Scientist: The target is a DUF86 domain-containing protein from Halobacteria, possibly one domain of it, and the binder is a nanobody. Each chain is numbered sequentially.
Target: MGLQKKEIESLGNAGILSPNVQDQMEEAVGFRNILAHRYGDVNHDVVYAVLHNDLHWFDQFQQEIAQWFQQRD
Starting nanobody: QVQLVESGGGLVQAGGSLRLSCAASGFTFSIIMMHWYRQAPGKEREWVAAIFRKTGGTHYADSVKGRFTISRDNAKNTVYLQMNSLKPEDTAVYYCNVDRELSEDDFDDYWGQGTQVTVSA

Co-folded model of the target and the binder:
């Protein structure tokens, strides 16, 4: 995943993302970074549970980005 | 000094309730995620529940869903575990664990010392 917290924060500050989607995507990036540093030390049940939740919020993120594009002329 | 202090354990009869607390002190860096784990004698340590500090998003192991509730108080850096409808199989030492971000590229986790929960038939 190439997204960084700074990019998500910028979209939120510009009003493109709802506050909940911004927070959830920043959290997902934080968790990805934990995995990148601590792979093998993170419990697999936790990883599986969180990744399923991330797919939901990623869909919401995509919907808000698409809505923003549709509102532009 | 970084410390996690669990409390609220004890002896309780089946069907009863306990509320565990884990107070984090000495942390100067962002806590991302807080967990409860448990370990029964002779068994592997088992993940129980997790909560993300910022969003409050919660996740549970199947064995405790509907009976246990994890929550947090961010102002106190404290995580809680409300345990209801306790069963003898919930008997274990319960551990608090936190994941934290020391810097953008530096992460670690820290464990508490544990609190004993004993559920009698």
């Amino acid at each position: 995943m190439g997204l960084q917290k700074k990019e998500i924060e910028s979209l939120g500050n510009a009003g493109i993302l709802s506050p909940n989607v911004q927070d959830q995507m920043e959290e997902a990036v934080g968790f990805r970074n934990i995995l990148a540093h601590r792979y093998g030390d993170v419990n697999h049940d936790v990883v599986y549970a969180v990744l399923h939740n991330d797919l939901h919020w990623f869909d919401q993120f995509q919907q808000e980005i698409a809505q923003w594009f549709q509102q532009r002329d | 000094q970084v410390q996690l202090v669990e409390s609220g354990g004890g002896l309780v009869q089946a069907g009863g309730s306990l509320r565990l607390s884990c107070a984090a002190s000495g942390f100067t860096f962002s806590i991302i995620m807080m967990h409860w784990y448990r370990q029964a004698p002779g068994k592997e340590r088992e993940w129980v529940a997790a909560i993300f500090r910022k969003t409050g998003g919660t996740h549970y192991a199947d064995s405790v869903k509907g009976r246990f509730t994890i929550s947090r108080d961010n102002a106190k850096n404290t995580v809680y575990l409300q345990m209801n409808s306790l069963k003898p199989e919930d008997t274990a030492v319960y551990y608090c664990n936190v994941d934290r971000e020391l810097s953008e590229d530096d992460f670690d986790d820290y464990w508490g010392q544990g609190t004993q929960v004993t559920v009698s038939a």
The structures are modelled, and every effect on binding discussed here rests on a computed interface score, not an experiment. The first round tries p.Phe52Asp, in CDR2. What happens?

Colleague: The substitution is predicted to be deleterious, so the starting design remains the parent. Phe52 lies against the target's Glu27, Phe31 and Val50, while Asp52 has no reliably modelled position there. A likely reason is that a small, negatively charged side chain suits neither the greasy residues nor the acidic Glu27.

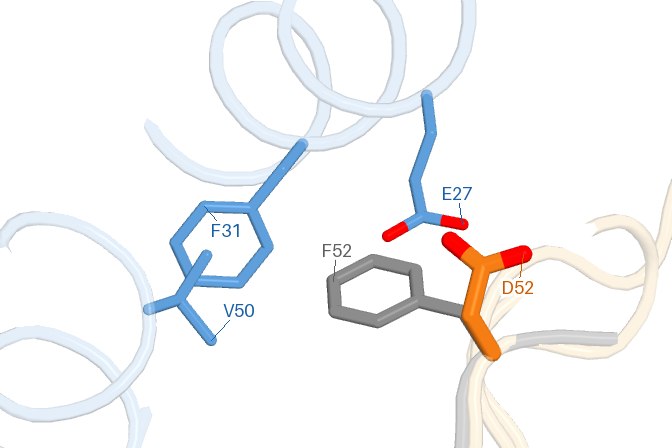
Close-up of p.Phe52Asp laid onto the earlier design's pose, with the old side chain gray, the new one orange and the target's Glu27, Phe31 and Val50 blue. Throughout, dashed lines are the polar contacts of just the one model drawn; the text follows the consensus of the predictions, so the two can differ.

Scientist: The next round moves to CDR3, with p.Asp109Asn. How does it fare?

Colleague: It is predicted to be neutral, and the parent stays as it was. Asp109 touches the target's Arg38 and forms a salt bridge with it. Asn109 keeps the touch but, having no charge, loses the salt bridge. Perhaps that loss is tolerable because the binder's Asp99 also pairs with Arg38.

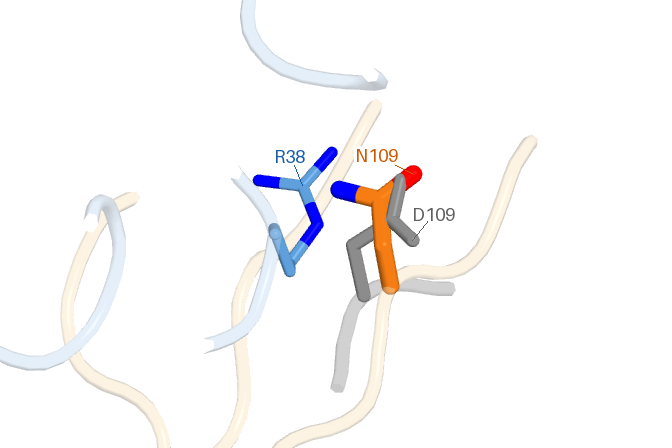
Close-up of p.Asp109Asn beside the target's Arg38.

Scientist: Still in CDR3, what does p.Phe107Asn do?

Colleague: This one is predicted to be deleterious and isn't kept. Phe107 rests against the target's Asn33, Ile34 and His37, contacts that can't be confidently assigned to Asn107. Asparagine is smaller and polar, so it probably fills this partly greasy site less well.

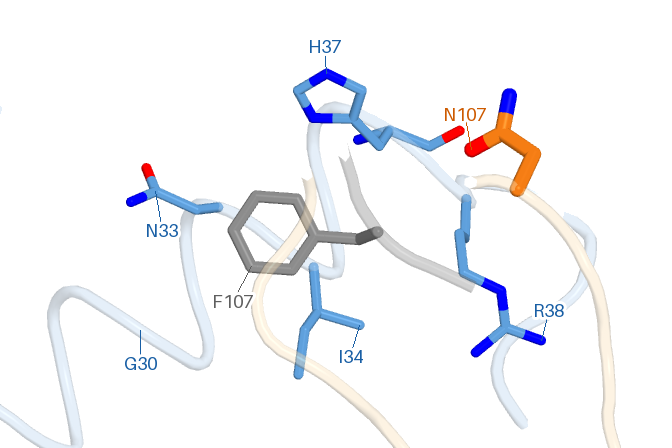
Close-up of p.Phe107Asn laid onto the earlier design's pose, with the target's Gly30, Asn33, Ile34, His37 and Arg38.

Scientist: Then two CDR3 substitutions arrive together, p.Asp99Ala and p.Asp109Ser. What is the result?

Colleague: Together they are predicted to be deleterious, and the parent is unchanged. Asp99 touches the target's Ile34, and both aspartates form salt bridges with its Arg38. Neither replacement has a dependable modelled contact. The pair removes both negative partners of Arg38, which may explain the drop, but the round can't divide the blame.

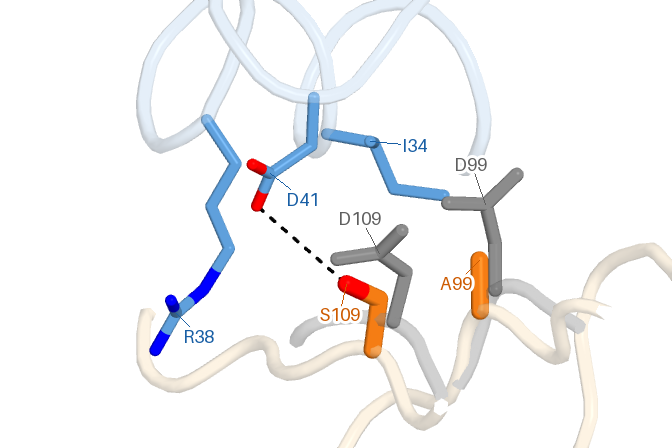
Close-up of p.Asp99Ala and p.Asp109Ser near the target's Ile34, Arg38 and Asp41.

Scientist: How about p.Asp105Thr, also in CDR3?

Colleague: Its effect is predicted to be neutral, so it isn't carried forward. Asp105 only grazes the target's His37, and Thr105 does the same. Elsewhere, the binder's Tyr37 loses its contact with the target's Asn43 in the model, at no visible cost. With so little contact at position 105, the side chain there probably matters little.

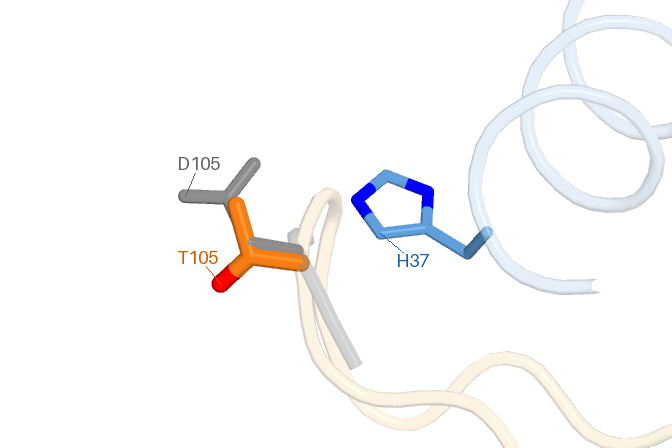
Close-up of p.Asp105Thr beside the target's His37.

Scientist: Position 109 comes up again, now as p.Asp109Pro. Does it matter?

Colleague: Yes, it is predicted to be deleterious, and Asp109 stays. The contact and salt bridge with the target's Arg38 both go, with nothing reliable in their place. Asparagine was tolerated here, so losing the charge alone is a poor explanation; proline's rigid backbone may disturb the loop.

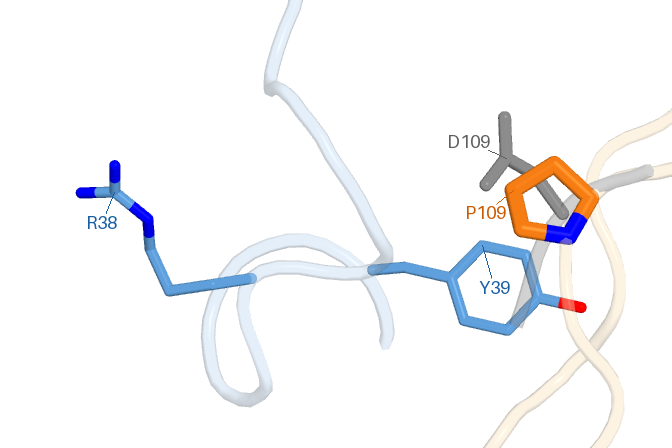
Close-up of p.Asp109Pro near the target's Arg38 and Tyr39.

Scientist: And p.Asp99Trp, which puts a large aromatic residue in CDR3?

Colleague: That substitution is predicted to be strongly beneficial, and it is carried forward into a new parent. Asp99 touched the target's Ile34 and paired with its Arg38. Trp99 gives up that salt bridge but lies against Ile34, Arg38, Asp41 and Val42. Its larger surface plausibly outweighs the lost charge pair.

Nearby, the binder's Asp105 now contacts and hydrogen-bonds to the target's His37, and Phe107 gains a backbone hydrogen bond to Arg38. Asp109 keeps only its salt bridge.

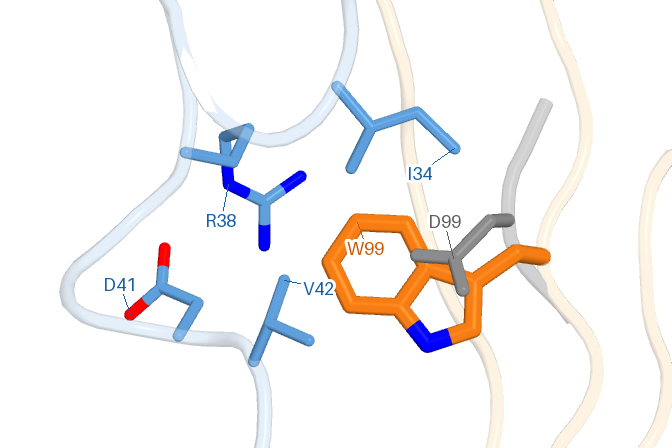
Close-up of p.Asp99Trp with the target's Ile34, Arg38, Asp41 and Val42.

Scientist: With Trp99 in the parent, what does p.Phe107Trp do?

Colleague: It is predicted to be neutral, and Phe107 remains. Trp107 keeps the contact with the target's Ile34 and the backbone hydrogen bond to Arg38. It also touches Arg38, but leaves Asn33 and His37.

Its neighbors shift too. Trp99 gains the target's Phe31 but loses Arg38 and Asp41, Phe52 loses Phe31, and the binder's Asp106 forms a salt bridge with Arg38. One aromatic replaces another, and the gains and losses may simply balance.

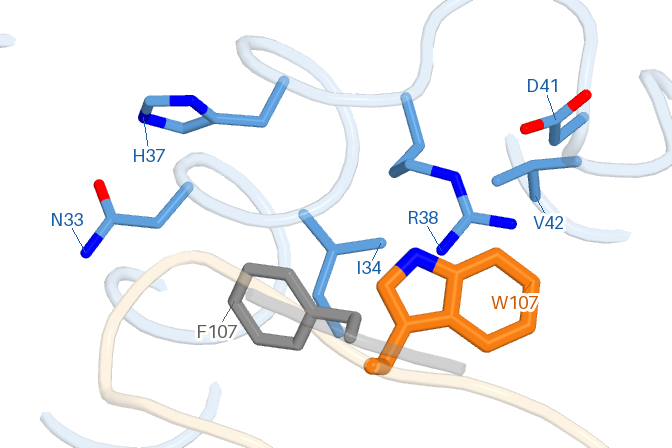
Close-up of p.Phe107Trp with the target's Asn33, Ile34, His37, Arg38, Asp41 and Val42.

Scientist: The next round returns to CDR2 with p.Phe52Gly and p.Lys54His. What is the outcome?

Colleague: The pair is predicted to be strongly deleterious and is dropped. Phe52 covers the target's Glu27, Phe31 and Val50, and Lys54 forms salt bridges with Asp23 and Glu26. Neither new residue is placed with confidence. Glycine has no side chain to cover that surface, and histidine is usually less positively charged than lysine. Either loss could hurt, and the round doesn't separate them.

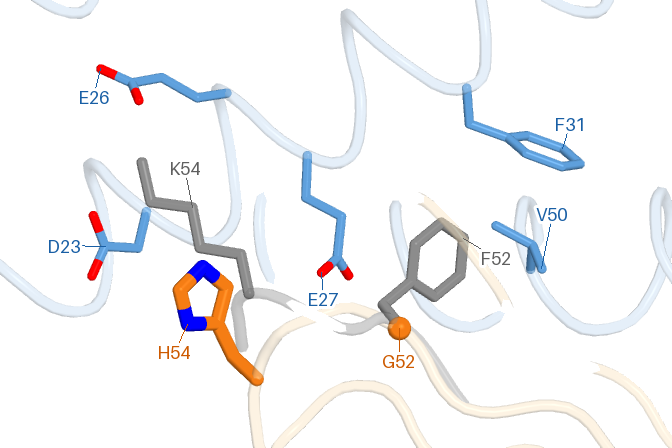
Close-up of p.Phe52Gly and p.Lys54His laid onto the earlier design's pose, with the target's Asp23, Glu26, Glu27, Phe31 and Val50.

Scientist: Now p.Trp99Ile comes together with p.Glu104Asp, both in CDR3. How do they do?

Colleague: They are predicted to be strongly deleterious, so Trp99 and Glu104 stay. Ile99 retains only a marginal contact with the target's Ile34, losing Arg38, Asp41 and Val42. Position 104 is peripheral either way: Glu104 grazes Gln4, Asn33 and His37, and Asp104 grazes Lys5, Asn33 and His37. The contacts point to the smaller, non-aromatic residue at 99, though no single-substitution round confirms it.

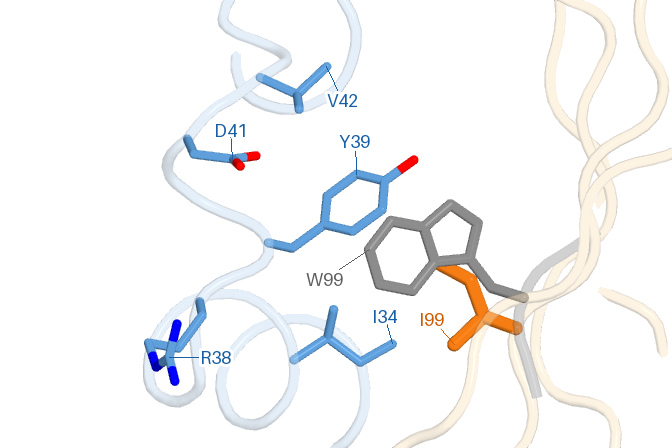
Close-up of p.Trp99Ile with the target's Ile34, Arg38, Tyr39, Asp41 and Val42.

Scientist: What about p.Asp108Ser, in the same loop?

Colleague: Here the prediction is neutral, and the parent is kept. Asp108 has only a slight contact with the target's Arg38, and so does Ser108. Removing a negative charge seems to cost little where the contact is this weak.

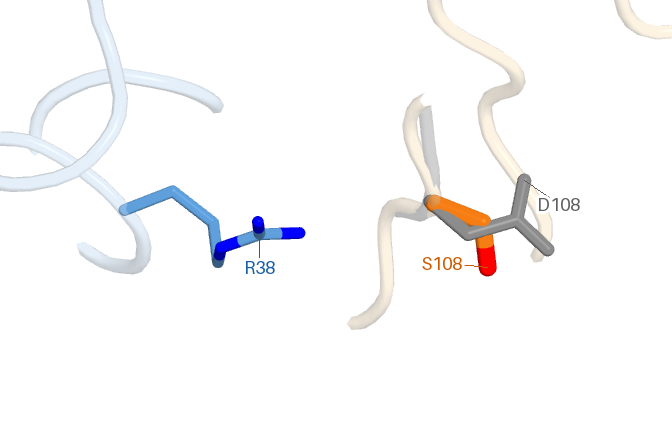
Close-up of p.Asp108Ser beside the target's Arg38.

Scientist: Back in CDR2, what does p.Thr55Leu do?

Colleague: It is predicted to be strongly deleterious, and Thr55 stays. Surprisingly, both residues touch the target's Asp23, Gln24 and Glu27. A hydrogen bond to Glu27 also persists, though Leu55 makes it through its backbone. Leucine's side chain is greasy and can't hydrogen-bond, a likely poor match for such polar surroundings. Still, the contacts alone don't account for so large a drop.

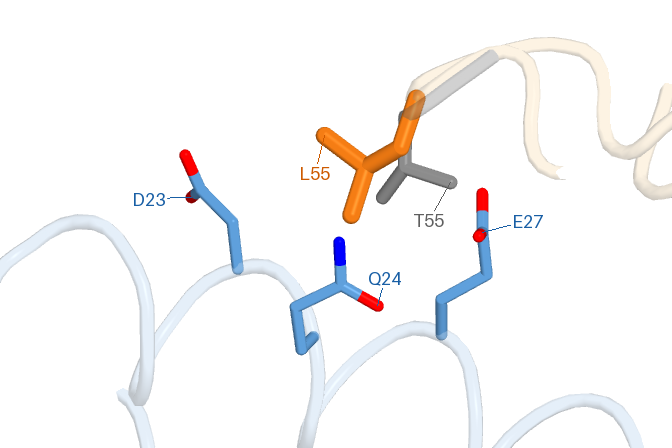
Close-up of p.Thr55Leu with the target's Asp23, Gln24 and Glu27.

Scientist: The following round pairs p.Ile32Leu in CDR1 with p.Asp109Gln in CDR3. Where does that land?

Colleague: The combination is predicted to be beneficial, and both substitutions enter the new parent. Ile32 touches the target's Ile34; Leu32 touches Ile34 and Gly30. Gln109 gives up the salt bridge with Arg38 and only skims Arg38 and Asp41, while Asp105 loses its hydrogen bond to His37.

Leucine's different branching may let it reach more of the surface. The gain still belongs to the pair, since neither substitution is tested alone in this parent.

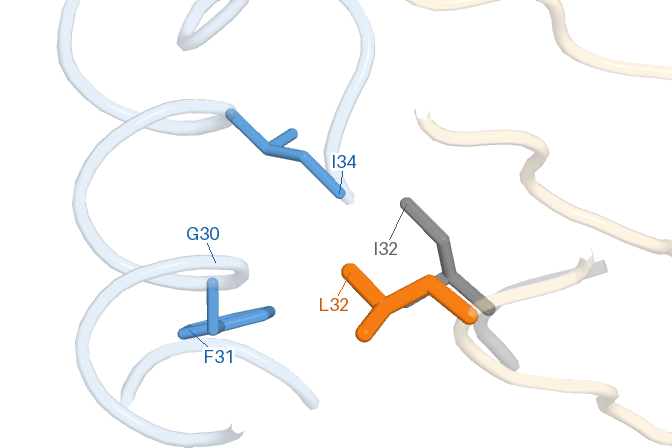
Close-up of p.Ile32Leu with the target's Gly30, Phe31 and Ile34.

Scientist: In this new parent, p.Asp105Thr is tried again. Is the answer different?

Colleague: No, it is again predicted to be neutral, and Asp105 remains. Both aspartate and threonine rest against the target's His37. That contact apparently doesn't depend on a negative charge.

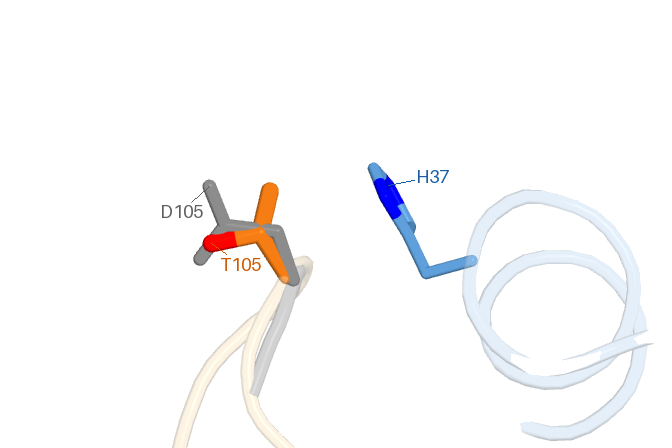
Close-up of p.Asp105Thr beside the target's His37 in the newer parent.

Scientist: Next, p.Glu101Leu and p.Glu104Ser change two CDR3 glutamates at once. What follows?

Colleague: The two are predicted to be deleterious together, and the parent holds. Glu101 forms a salt bridge with the target's Lys5, whereas Leu101 has just a faint contact with Ile34. Glu104 touches Gln4, and Ser104 only brushes Gly30 and Asn33.

The model also rearranges: Leu32 loses Gly30 and Ile34, and Trp99 trades Arg38 for Phe31. Asp105 gains Asn33, and Asp106 gains a salt bridge with Arg38. Losing the charge pair with Lys5 is a plausible contributor, but the two substitutions aren't separated.

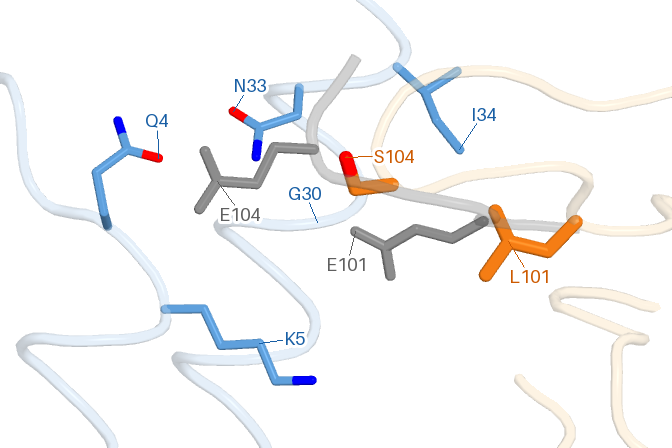
Close-up of p.Glu101Leu and p.Glu104Ser with the target's Gln4, Lys5, Gly30, Asn33 and Ile34.

Scientist: What if CDR2 takes two leucines, p.Phe52Leu and p.Lys54Leu?

Colleague: That pair is predicted to be strongly deleterious and goes no further. Phe52's contacts with the target's Glu27, Phe31 and Val50 disappear from the confident model, as do Lys54's salt bridges with Asp23 and Glu26. Leucine is smaller than phenylalanine and, unlike lysine, has no charge to offer the acidic residues. The share due to each remains unknown.

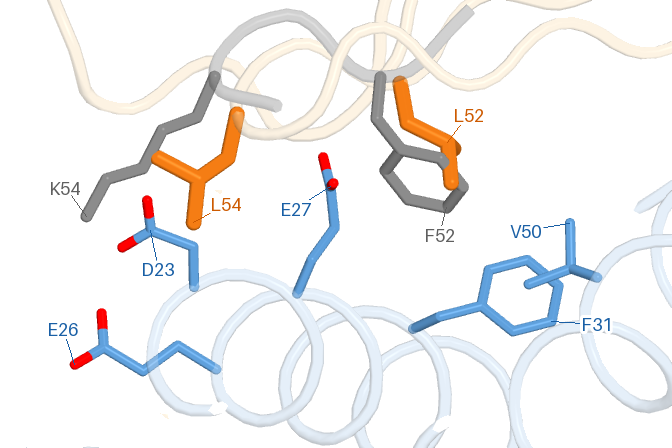
Close-up of p.Phe52Leu and p.Lys54Leu with the target's Asp23, Glu26, Glu27, Phe31 and Val50.

Scientist: Also in CDR2, how does p.Gly57Thr compare with the parent?

Colleague: It is predicted to be beneficial, and Thr57 joins the parent. Gly57 has no lasting contact with the target, while Thr57 hydrogen-bonds to Gln24. The binder's Glu101 also gains contact with Lys5. Adding a small polar side chain beside a polar target residue is a reasonable explanation.

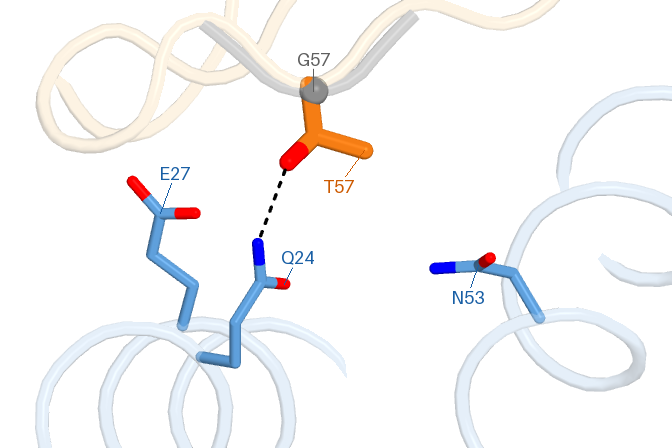
Close-up of p.Gly57Thr with the target's Gln24, Glu27 and Asn53.

Scientist: Then p.Asp108Ala revisits a CDR3 position. Any effect?

Colleague: None to speak of: it is predicted to be neutral, and Asp108 stays. Alanine, like aspartate, is only marginally in contact with the target's Arg38. Glu101 loses its added contact with Lys5 in the model, without a clear penalty. Position 108 seems too peripheral for its side chain to matter much.

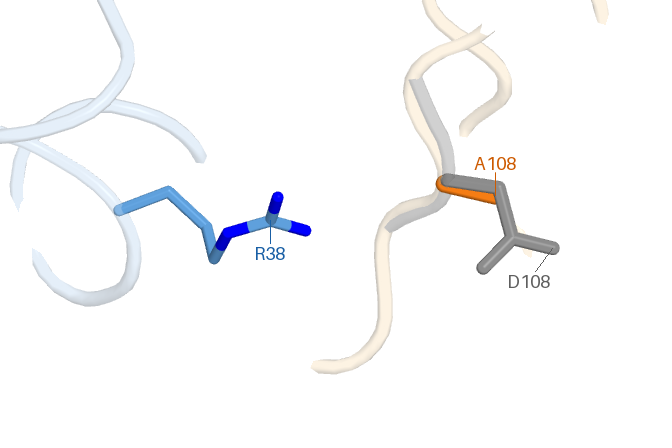
Close-up of p.Asp108Ala beside the target's Arg38.

Scientist: And p.Leu32Phe, in CDR1?

Colleague: It is predicted to be strongly deleterious, so Leu32 is retained. Leu32 lies against the target's Glu27, Gly30 and Ile34, but Phe32 can't be placed there with confidence. The bulkier aromatic ring may not fit a site that accepts isoleucine or leucine.

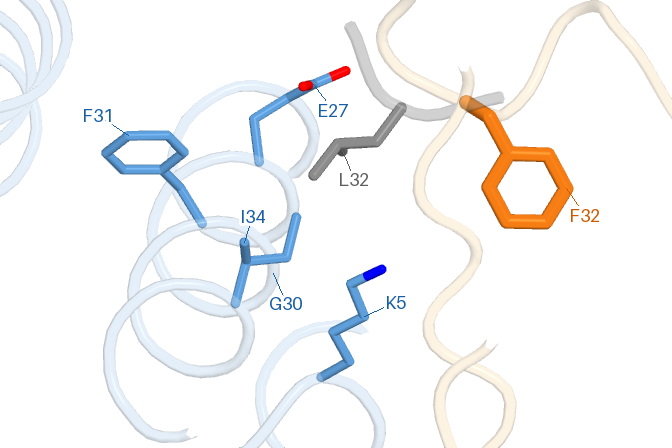
Close-up of p.Leu32Phe with the target's Lys5, Glu27, Gly30, Phe31 and Ile34.

Scientist: Which design finishes as the best, and what separates it from the start?

Colleague: It is the parent that gained Thr57. It carries p.Asp99Trp, p.Ile32Leu, p.Asp109Gln and p.Gly57Thr, and is predicted to bind far better than the start.
Final nanobody: QVQLVESGGGLVQAGGSLRLSCAASGFTFSILMMHWYRQAPGKEREWVAAIFRKTGTTHYADSVKGRFTISRDNAKNTVYLQMNSLKPEDTAVYYCNVWRELSEDDFDQYWGQGTQVTVSA

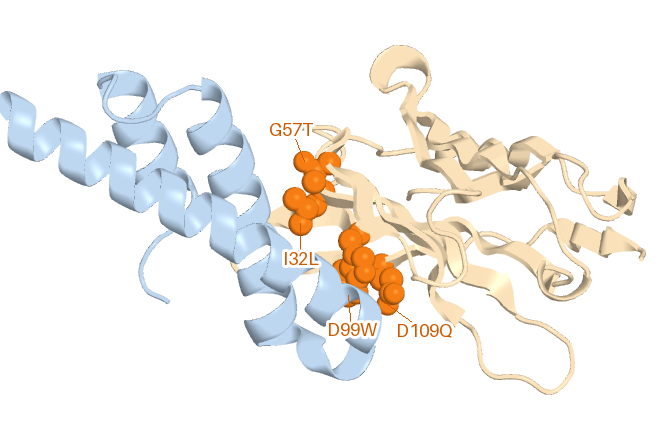
The whole final complex, with the target pale blue, the binder pale orange and the side chains that differ from the start shown as orange spheres.

Scientist: So what does this target want from a binder?

Colleague: The predictions favor a broad aromatic at binder position 99, lying across the target's Ile34, Arg38, Asp41 and Val42. Trp99 gives the largest gain; isoleucine does badly there, though only alongside a change at 104. Position 107 also favors an aromatic: phenylalanine and tryptophan score alike, while asparagine is worse.

In CDR2, Phe52 covers the target's Glu27, Phe31 and Val50. Aspartate fails there alone, and glycine and leucine fail alongside changes at 54. Lys54 suits the acidic Asp23 and Glu26, but its own importance is never isolated. Small, polar threonine is favored at 55, where leucine is costly, and at 57, where it reaches Gln24.

Position 32 favors a compact greasy residue over phenylalanine. Leucine's advantage over isoleucine is less certain, because it arrives with Gln109. At 109 itself, asparagine is tolerated and proline is best avoided. Keeping Glu101 opposite the target's Lys5 looks sensible, though it is tested only together with a change at 104.

Positions 105 and 108 tolerate the small replacements tried, so they offer little to gain from similar swaps. Overall, the predictions favor aromatic cover over the greasy patches, positive charge facing Asp23 and Glu26, and small polar groups near Gln24 and Glu27.